The target is the ribonuclease P protein component from unclassified Candidatus Saccharibacteria.

Target sequence: MIASAHRFRGLGSLRYVYKNGRTVRGRHLSLKHINNTHRQSFRCAVVVSKRVNKSAVVRNRLRRRIYELVRLQSDQIKEPQDMVFTVFDERLSAGSAESLQKEISSLLLRAGITDKVKPVKNVMIEQQEK

Starting binder: EIEAFLDGPNVVIFLTAKSKEEAIEKAKAYLDERGVEYDDEDVDFDDDYDDEDDYPQYAIVDKGISIRAYVFFVQILQ

Predicted starting complex, target first:
């Protein structure tokens, strides 16, 4: 779970990202982002519409999975980015954790928020060593 | 004041209203005035919010008037 300091509070900040941010498009979701030099750390919001899945439980689970994937890469996020991930495609909710991780990492790299794709240490190395 | 943005297949609508019901009415009126086709079910709110989740539905409270900020994510039908 991502810390509350890394989550948006209030719609004004969210609206600012939609108005002024840059967009990087993926296969099943997009990332809008802007560097916020008035902050010390990044913020992240995840939007999943009812068209993706009518179940609030499923939508909330998908949001939490995306938040966790961003948290796992927090060491690589060097600048205070305000980020909004928007899921468009219902197929993303059924996808594997590995597939979602690759999509999130690719968006962050293409946005210039991270420099290089870095394997998630806890998922890859620990599973293989056991 | 209503401000809207295109985001892929969605229109994103930021507005203020005194109630959830008023917010839905304003959003639908905005879309209807522009000739946008949409499902009524998409102009509505999630039933379950976890206070720990970062949902973009917040209340802005003014003295003597309760005004809330709302955002809708509405897929445009072709």
């Amino acid at each position: 779970m991502i810390a509350s300091a890394h989550r948006f509070r209030g719609l004004g900040s969210l609206r600012y990202v939609y108005k002024n941010g840059r967009t990087v498009r993926g296969r099943h979701l997009s990332l809008k982002h802007i560097n916020n030099t008035h902050r010390q750390s990044f913020r992240c919001a995840v939007v999943v519409s009812k068209r993706v899945n009518k179940s609030a439980v499923v939508r909330n689970r998908l949001r939490r999975r995306i938040y966790e994937l961003v948290r796992l890469q927090s060491d690589q996020i060097k600048e205070p980015q305000d980020m909004v991930f928007t899921v468009f495609d219902e197929r993303l909710s059924a996808g594997s954790a590995e597939s979602l991780q690759k999509e999130i990492s690719s968006l962050l790299l293409r946005a210039g928020i991270t420099d290089k794709v870095k394997p998630v240490k806890n998922v890859m190395i620990e599973q293989q060593e056991k | 004041e209503i401000e809207a943005f295109l985001d892929g297949p969605n229109v994103v609508i930021f507005l203020t209203a005194k109630s959830k019901e008023e917010a839905i009415e304003k959003a639908k009126a905005y879309l209807d005035e522009r000739g946008v086709e949409y499902d009524d079910e998409d102009v509505d709110f999630d039933d379950d919010y976890d206070d720990e989740d970062d949902y973009p539905q917040y209340a802005i409270v003014d003295k003597g008037i309760s005004i809330r900020a709302y955002v809708f994510f509405v897929q445009i039908l072709q």

Every structure and outcome here is a computer prediction, with no experiment to confirm it.

Does changing the binder's phenylalanine 14 to leucine, aspartate 46 to phenylalanine and glutamine 57 to glutamate improve, impair or maintain binding?

Result: It likely impairs it severely, and no reliable complex emerges. Phe14 lay against target Leu14, Arg15 and Tyr18, while Asp46 paired with target Arg59 and Arg63. Gln57 had no lasting contact. No single mutation can be blamed.

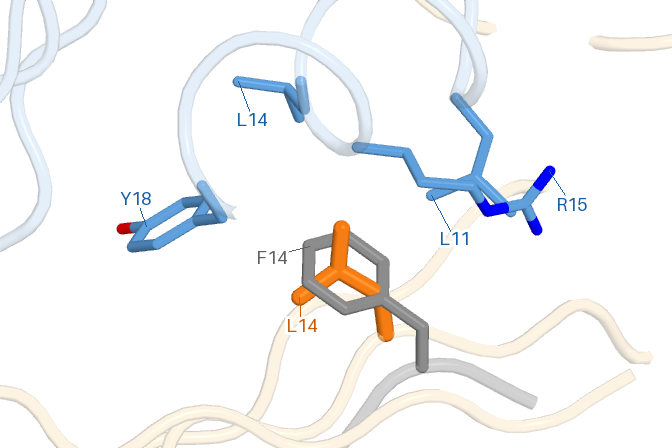
Phenylalanine 14 to leucine beside target Leu11, Leu14, Arg15 and Tyr18, with the old side chain gray, the new one orange and the target blue. Here and below, any dashes link polar atoms that lie close in one sampled model; some don't hold up in repeat predictions, and the text doesn't count them.

With glutamate 3 to tryptophan, aspartate 54 to serine and phenylalanine 73 to leucine, would the binder lose grip?

Result: Yes, its predicted grip loosens drastically, leaving its placement uncertain. The mutant gives up Glu3's salt bridges to target Arg15 and Lys19 and Phe73's ring against target Tyr18 and Val47. Asp54 only grazed the target, so the other losses seem likelier causes.

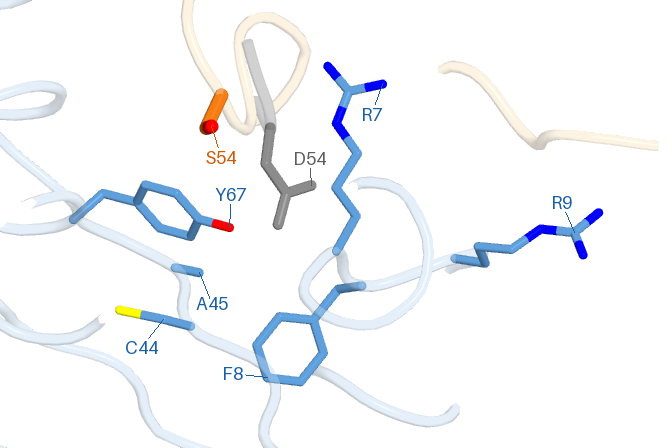
Aspartate 54 to serine near target Arg7, Phe8, Arg9 and Tyr67.

Should isoleucine 67 to leucine bind worse than the current lead, still the starting design?

Result: No, it should bind about the same, and the lead stands. Neither side chain at this loop position keeps in contact with the target, which may explain the tolerance.

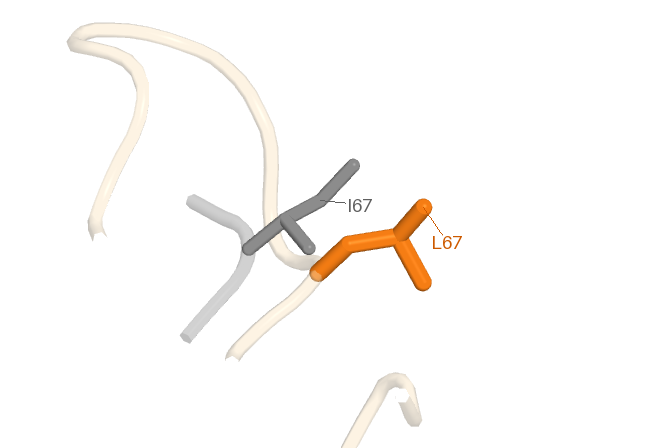
Isoleucine 67 to leucine, with no target residue close enough to draw.

Consider aspartate 46 to asparagine on its own. Does it raise, lower or preserve binding?

Result: It raises predicted binding, and this mutant becomes the current lead. Removing the loop residue's charge costs its salt bridges to target Arg59 and Arg63. But the binder resettles, with Ile67's backbone hydrogen-bonding to target Arg51 and Phe73 reaching target Leu11. The new fit may outweigh the lost charge pairing.

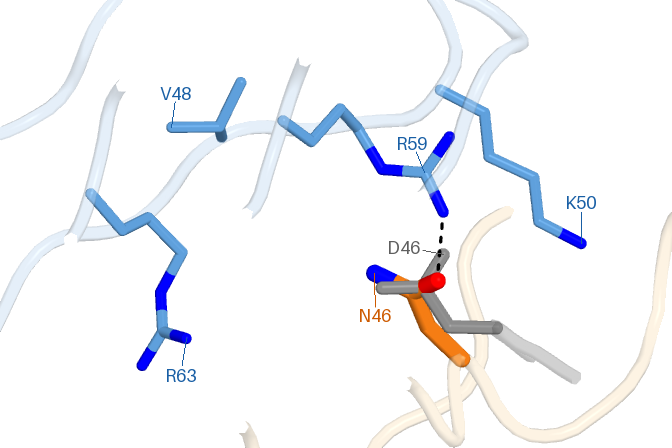
Aspartate 46 to asparagine near target Lys50, Arg59 and Arg63.

Is valine 61 to threonine likely to improve, impair or maintain binding?

Result: It likely impairs it, so the lead stays. Neither residue, on the binder's third strand, steadily meets the target. The effect may be indirect, since the binder moves and Ile67 loses its backbone hydrogen bond to target Arg51.

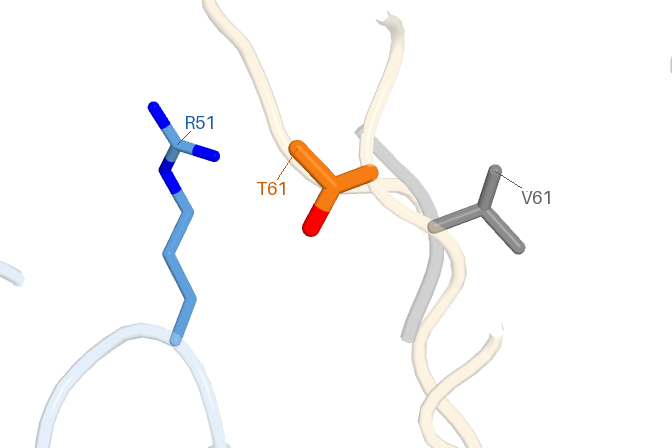
Valine 61 to threonine near target Arg51, with the old binder overlaid on the new pose.

Would alanine 69 to glutamate, phenylalanine 73 to arginine and glutamine 75 to lysine loosen the binder's hold?

Result: Yes, sharply, in a prediction that finds no convincing fit. On the fourth strand, Ala69 touched target Arg51, Phe73 covered target Leu11, Leu14 and Tyr18, and Gln75 met target Leu11. Charges probably suit this largely hydrophobic surface poorly, though their effects cannot be separated.

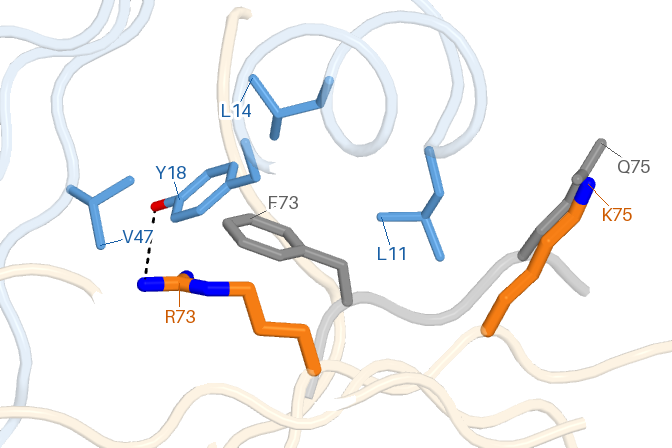
Phenylalanine 73 to arginine and glutamine 75 to lysine beside target Leu11, Leu14, Tyr18 and Val47.

Should we expect phenylalanine 5 to aspartate to bind worse than the current lead?

Result: Yes, it should bind far worse. The ring on the first strand rested against target Arg15, Tyr18 and Lys19. Aspartate instead forms a salt bridge with target Lys32, while binder Asp7 loses its hydrogen bond to target Thr86. Charge pairing apparently cannot replace the ring's broad contact.

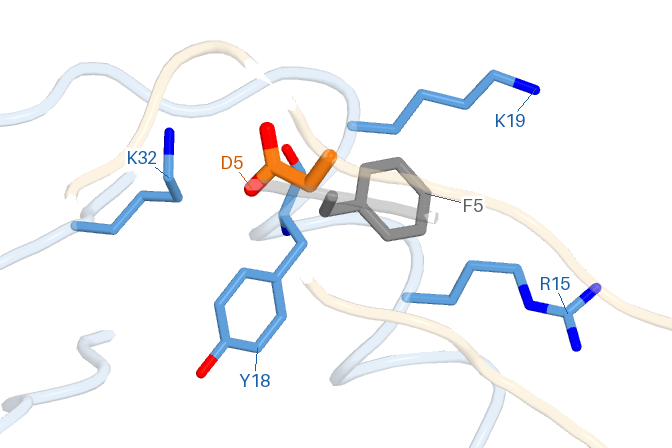
Phenylalanine 5 to aspartate among target Arg15, Tyr18, Lys19 and Lys32.

Take phenylalanine 5 to tyrosine, alanine 59 to serine and isoleucine 65 to glycine together. Does binding rise, fall or hold?

Result: Predicted binding rises, and all three mutations enter the current lead. Tyr5 keeps the old ring's contacts. Ser59, on the third strand, meets target Ser49 and hydrogen-bonds with target Lys50, where alanine had no regular partner. Position 65 stays out of contact. Serine is a plausible contributor, but is never tested alone.

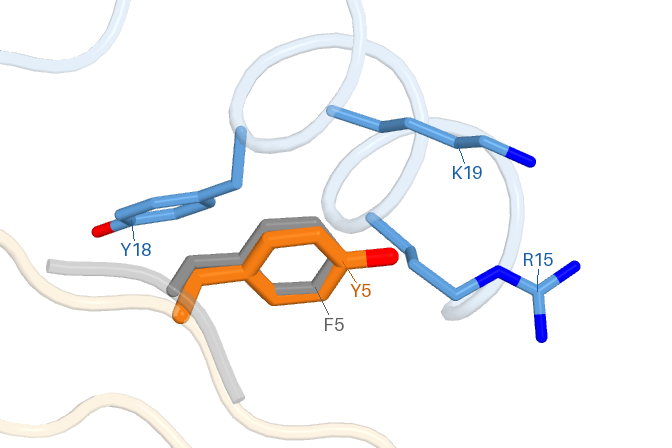
Phenylalanine 5 to tyrosine beside target Arg15, Tyr18 and Lys19.

Will glutamine 57 to methionine improve, impair or maintain binding?

Result: It likely impairs it greatly. In the current lead, Gln57 hydrogen-bonds to the backbone of target Val46 and Val48. Methionine touches target Val48 and Ser49, but its side chain cannot donate hydrogen bonds. The binder slips into another position, suggesting that the amide was an anchor.

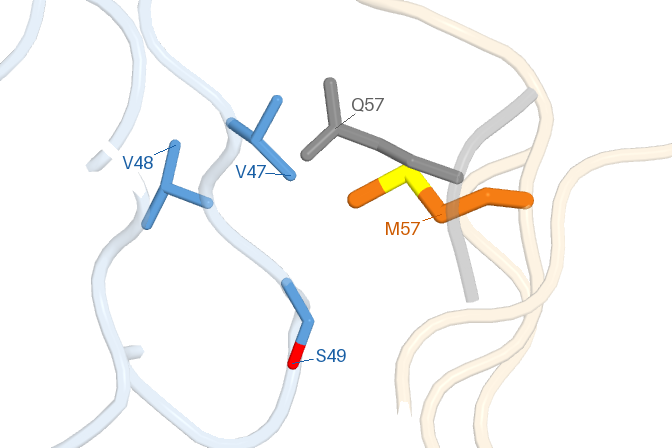
Glutamine 57 to methionine near target Val47, Val48 and Ser49, with the old binder overlaid on the new pose.

If glutamate 3 to aspartate, aspartate 42 to glutamate and aspartate 48 to serine were combined, would the grip weaken?

Result: Yes, the modelled grip weakens a great deal. Among these loop residues, Asp3 still pairs with target Arg15, Glu42 trades a backbone bond to target Lys50 for a salt bridge to target Arg51, and Ser48 loses the pairing with target Arg59. The binder also shifts, breaking Gln57's bond to target Val46. Which mutation drives this is unresolved.

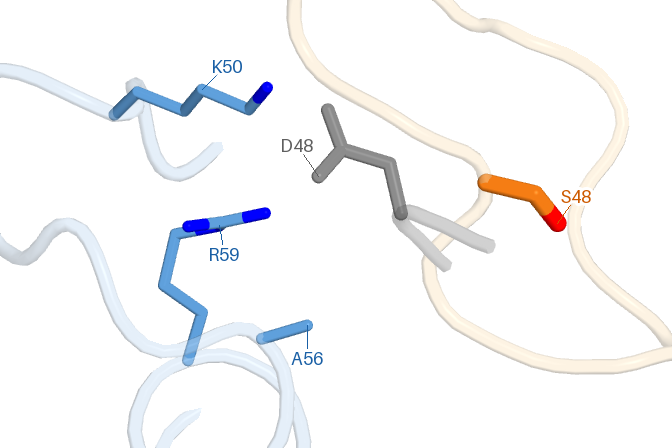
Aspartate 48 to serine near target Lys50, Ala56 and Arg59.

Would phenylalanine 14 to arginine bind worse than the current lead?

Result: Yes, it should be much worse, with no dependable binding arrangement. From the second strand, Phe14 nestled among target Leu11, Leu14, Arg15 and Tyr18. Arginine probably spoils that hydrophobic fit while bringing positive charge to an already positive target.

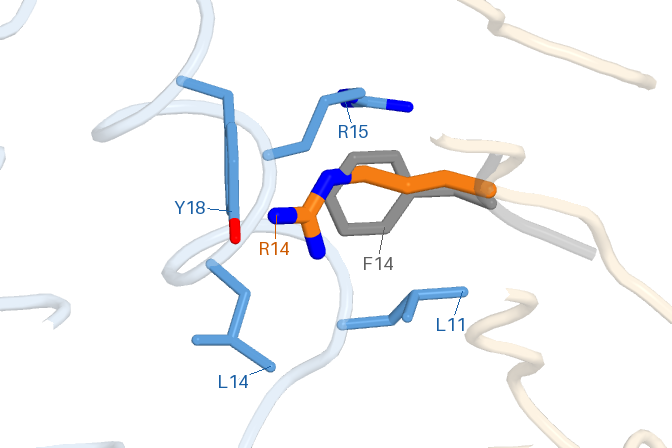
Phenylalanine 14 to arginine, overlaid on the earlier design's pose beside target Leu11, Leu14, Arg15 and Tyr18.

Consider proline 9 to tryptophan. Is binding raised, lowered or preserved?

Result: Predicted binding is lowered steeply. The loop proline sat against target Arg51 and Phe88, whereas tryptophan finds no stable contact. Binder Ser59 also loses its backbone bond to target Lys50. Proline's compact, rigid shape may be what this loop needs.

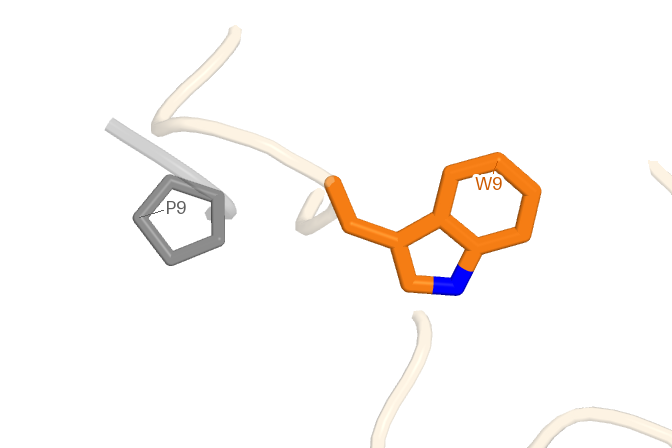
Proline 9 to tryptophan, with the old binder overlaid on the new pose and no target residue close enough to draw.

Do proline 56 to serine, valine 61 to threonine and isoleucine 67 to leucine together improve, impair or maintain binding?

Result: They likely improve it, and all three join the current lead. Position 56 remains out of contact, Thr61 only brushes target Lys50 and Arg51 where valine sat snugly, and Leu67 keeps the backbone bond to target Arg51. Elsewhere, binder Asp48 and Asp50 gain salt bridges to target Arg63 and Arg7, respectively, which may help. Threonine alone hurt an earlier lead, so context seems to matter.

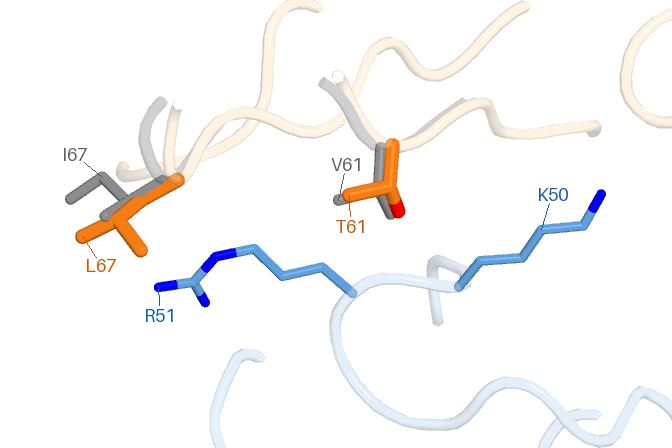
Valine 61 to threonine and isoleucine 67 to leucine near target Lys50 and Arg51.

Would tyrosine 5 to isoleucine cost the binder its grip?

Result: Yes, its predicted grip slackens considerably. Isoleucine still touches target Tyr18 and Lys19 but no longer reaches target Arg15. Taken with the aspartate mutant, this suggests the position needs an aromatic ring, and that hydrophobicity alone is not enough.

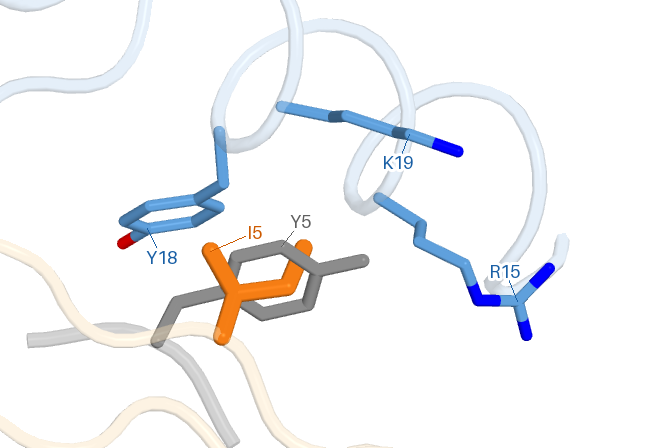
Tyrosine 5 to isoleucine beside target Arg15, Tyr18 and Lys19.

Should phenylalanine 73 to aspartate bind worse than the current lead?

Result: Yes, it should bind far worse. Aspartate hydrogen-bonds to the backbone of target Gly12 but abandons the ring's contacts with target Leu14, Tyr18 and Val47. Binder Tyr5 and Phe14 lose contacts too. Even on a positive target, this patch seems to need nonpolar cover.

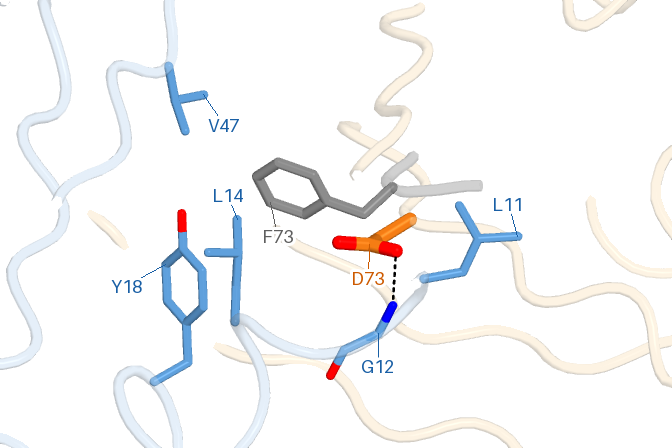
Phenylalanine 73 to aspartate among target Gly12, Leu14, Tyr18 and Val47.

Consider valine 12 to methionine, aspartate 50 to glutamine and aspartate 53 to valine. Do they raise, lower or preserve binding?

Result: They lower predicted binding substantially, and the lead is unchanged. Met12 keeps valine's contact with target Tyr18, but both loop substitutions remove salt bridges to target Arg7. The lost charge is a reasonable suspect, though methionine's extra length could also matter.

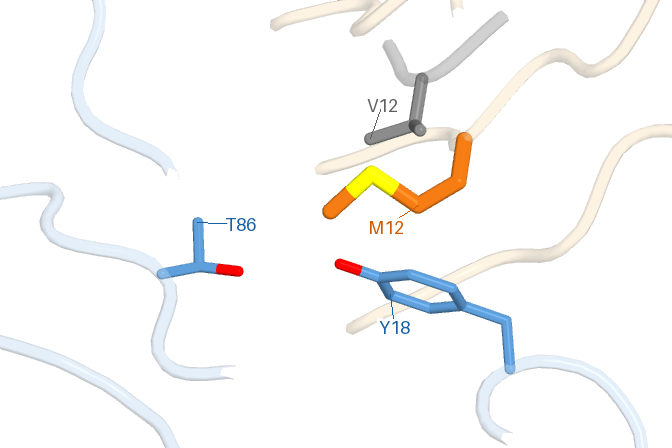
Valine 12 to methionine near target Tyr18 and Thr86.

The best design overall carries Tyr5, Asn46, Ser56, Ser59, Thr61, Gly65 and Leu67. It has a confidently modelled interface and is predicted to bind far better than the starting binder.

Final binder: EIEAYLDGPNVVIFLTAKSKEEAIEKAKAYLDERGVEYDDEDVDFNDDYDDEDDYSQYSITDKGGSLRAYVFFVQILQ

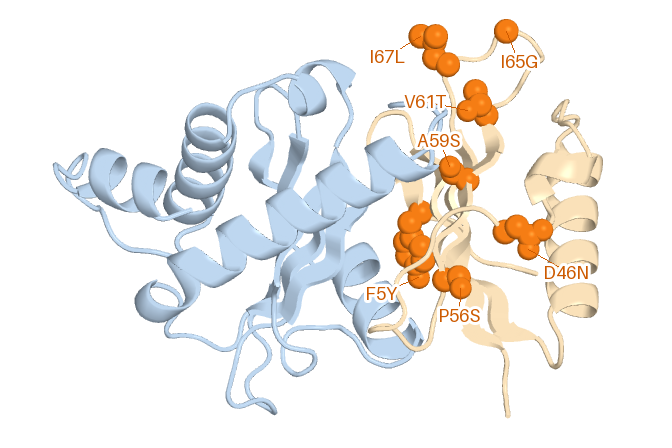
The final complex, with the target pale blue, the binder pale orange and side chains that differ from the start as orange spheres.

For this target, the predictions favor aromatic rings at binder positions 5, 14 and 73, covering the surface around target Leu11, Leu14, Arg15, Tyr18 and Lys19. They favor glutamine at binder position 57 for hydrogen bonds to the target's backbone, and proline at 9 against target Arg51 and Phe88. Binder Ser59 adds bonds to target Lys50, though its own benefit is unproven.

Acidic residues appear best placed where they meet the target's positive side chains: binder Asp7 with target Lys32, Asp48 with target Arg59 and Arg63, and Asp50 and Asp53 with target Arg7. More charge is not always better, since neutral asparagine is favored over aspartate at binder position 46. The predictions argue against replacing the rings with charged or smaller side chains, putting tryptophan at 9, or trading the amide at 57 for a nonpolar group.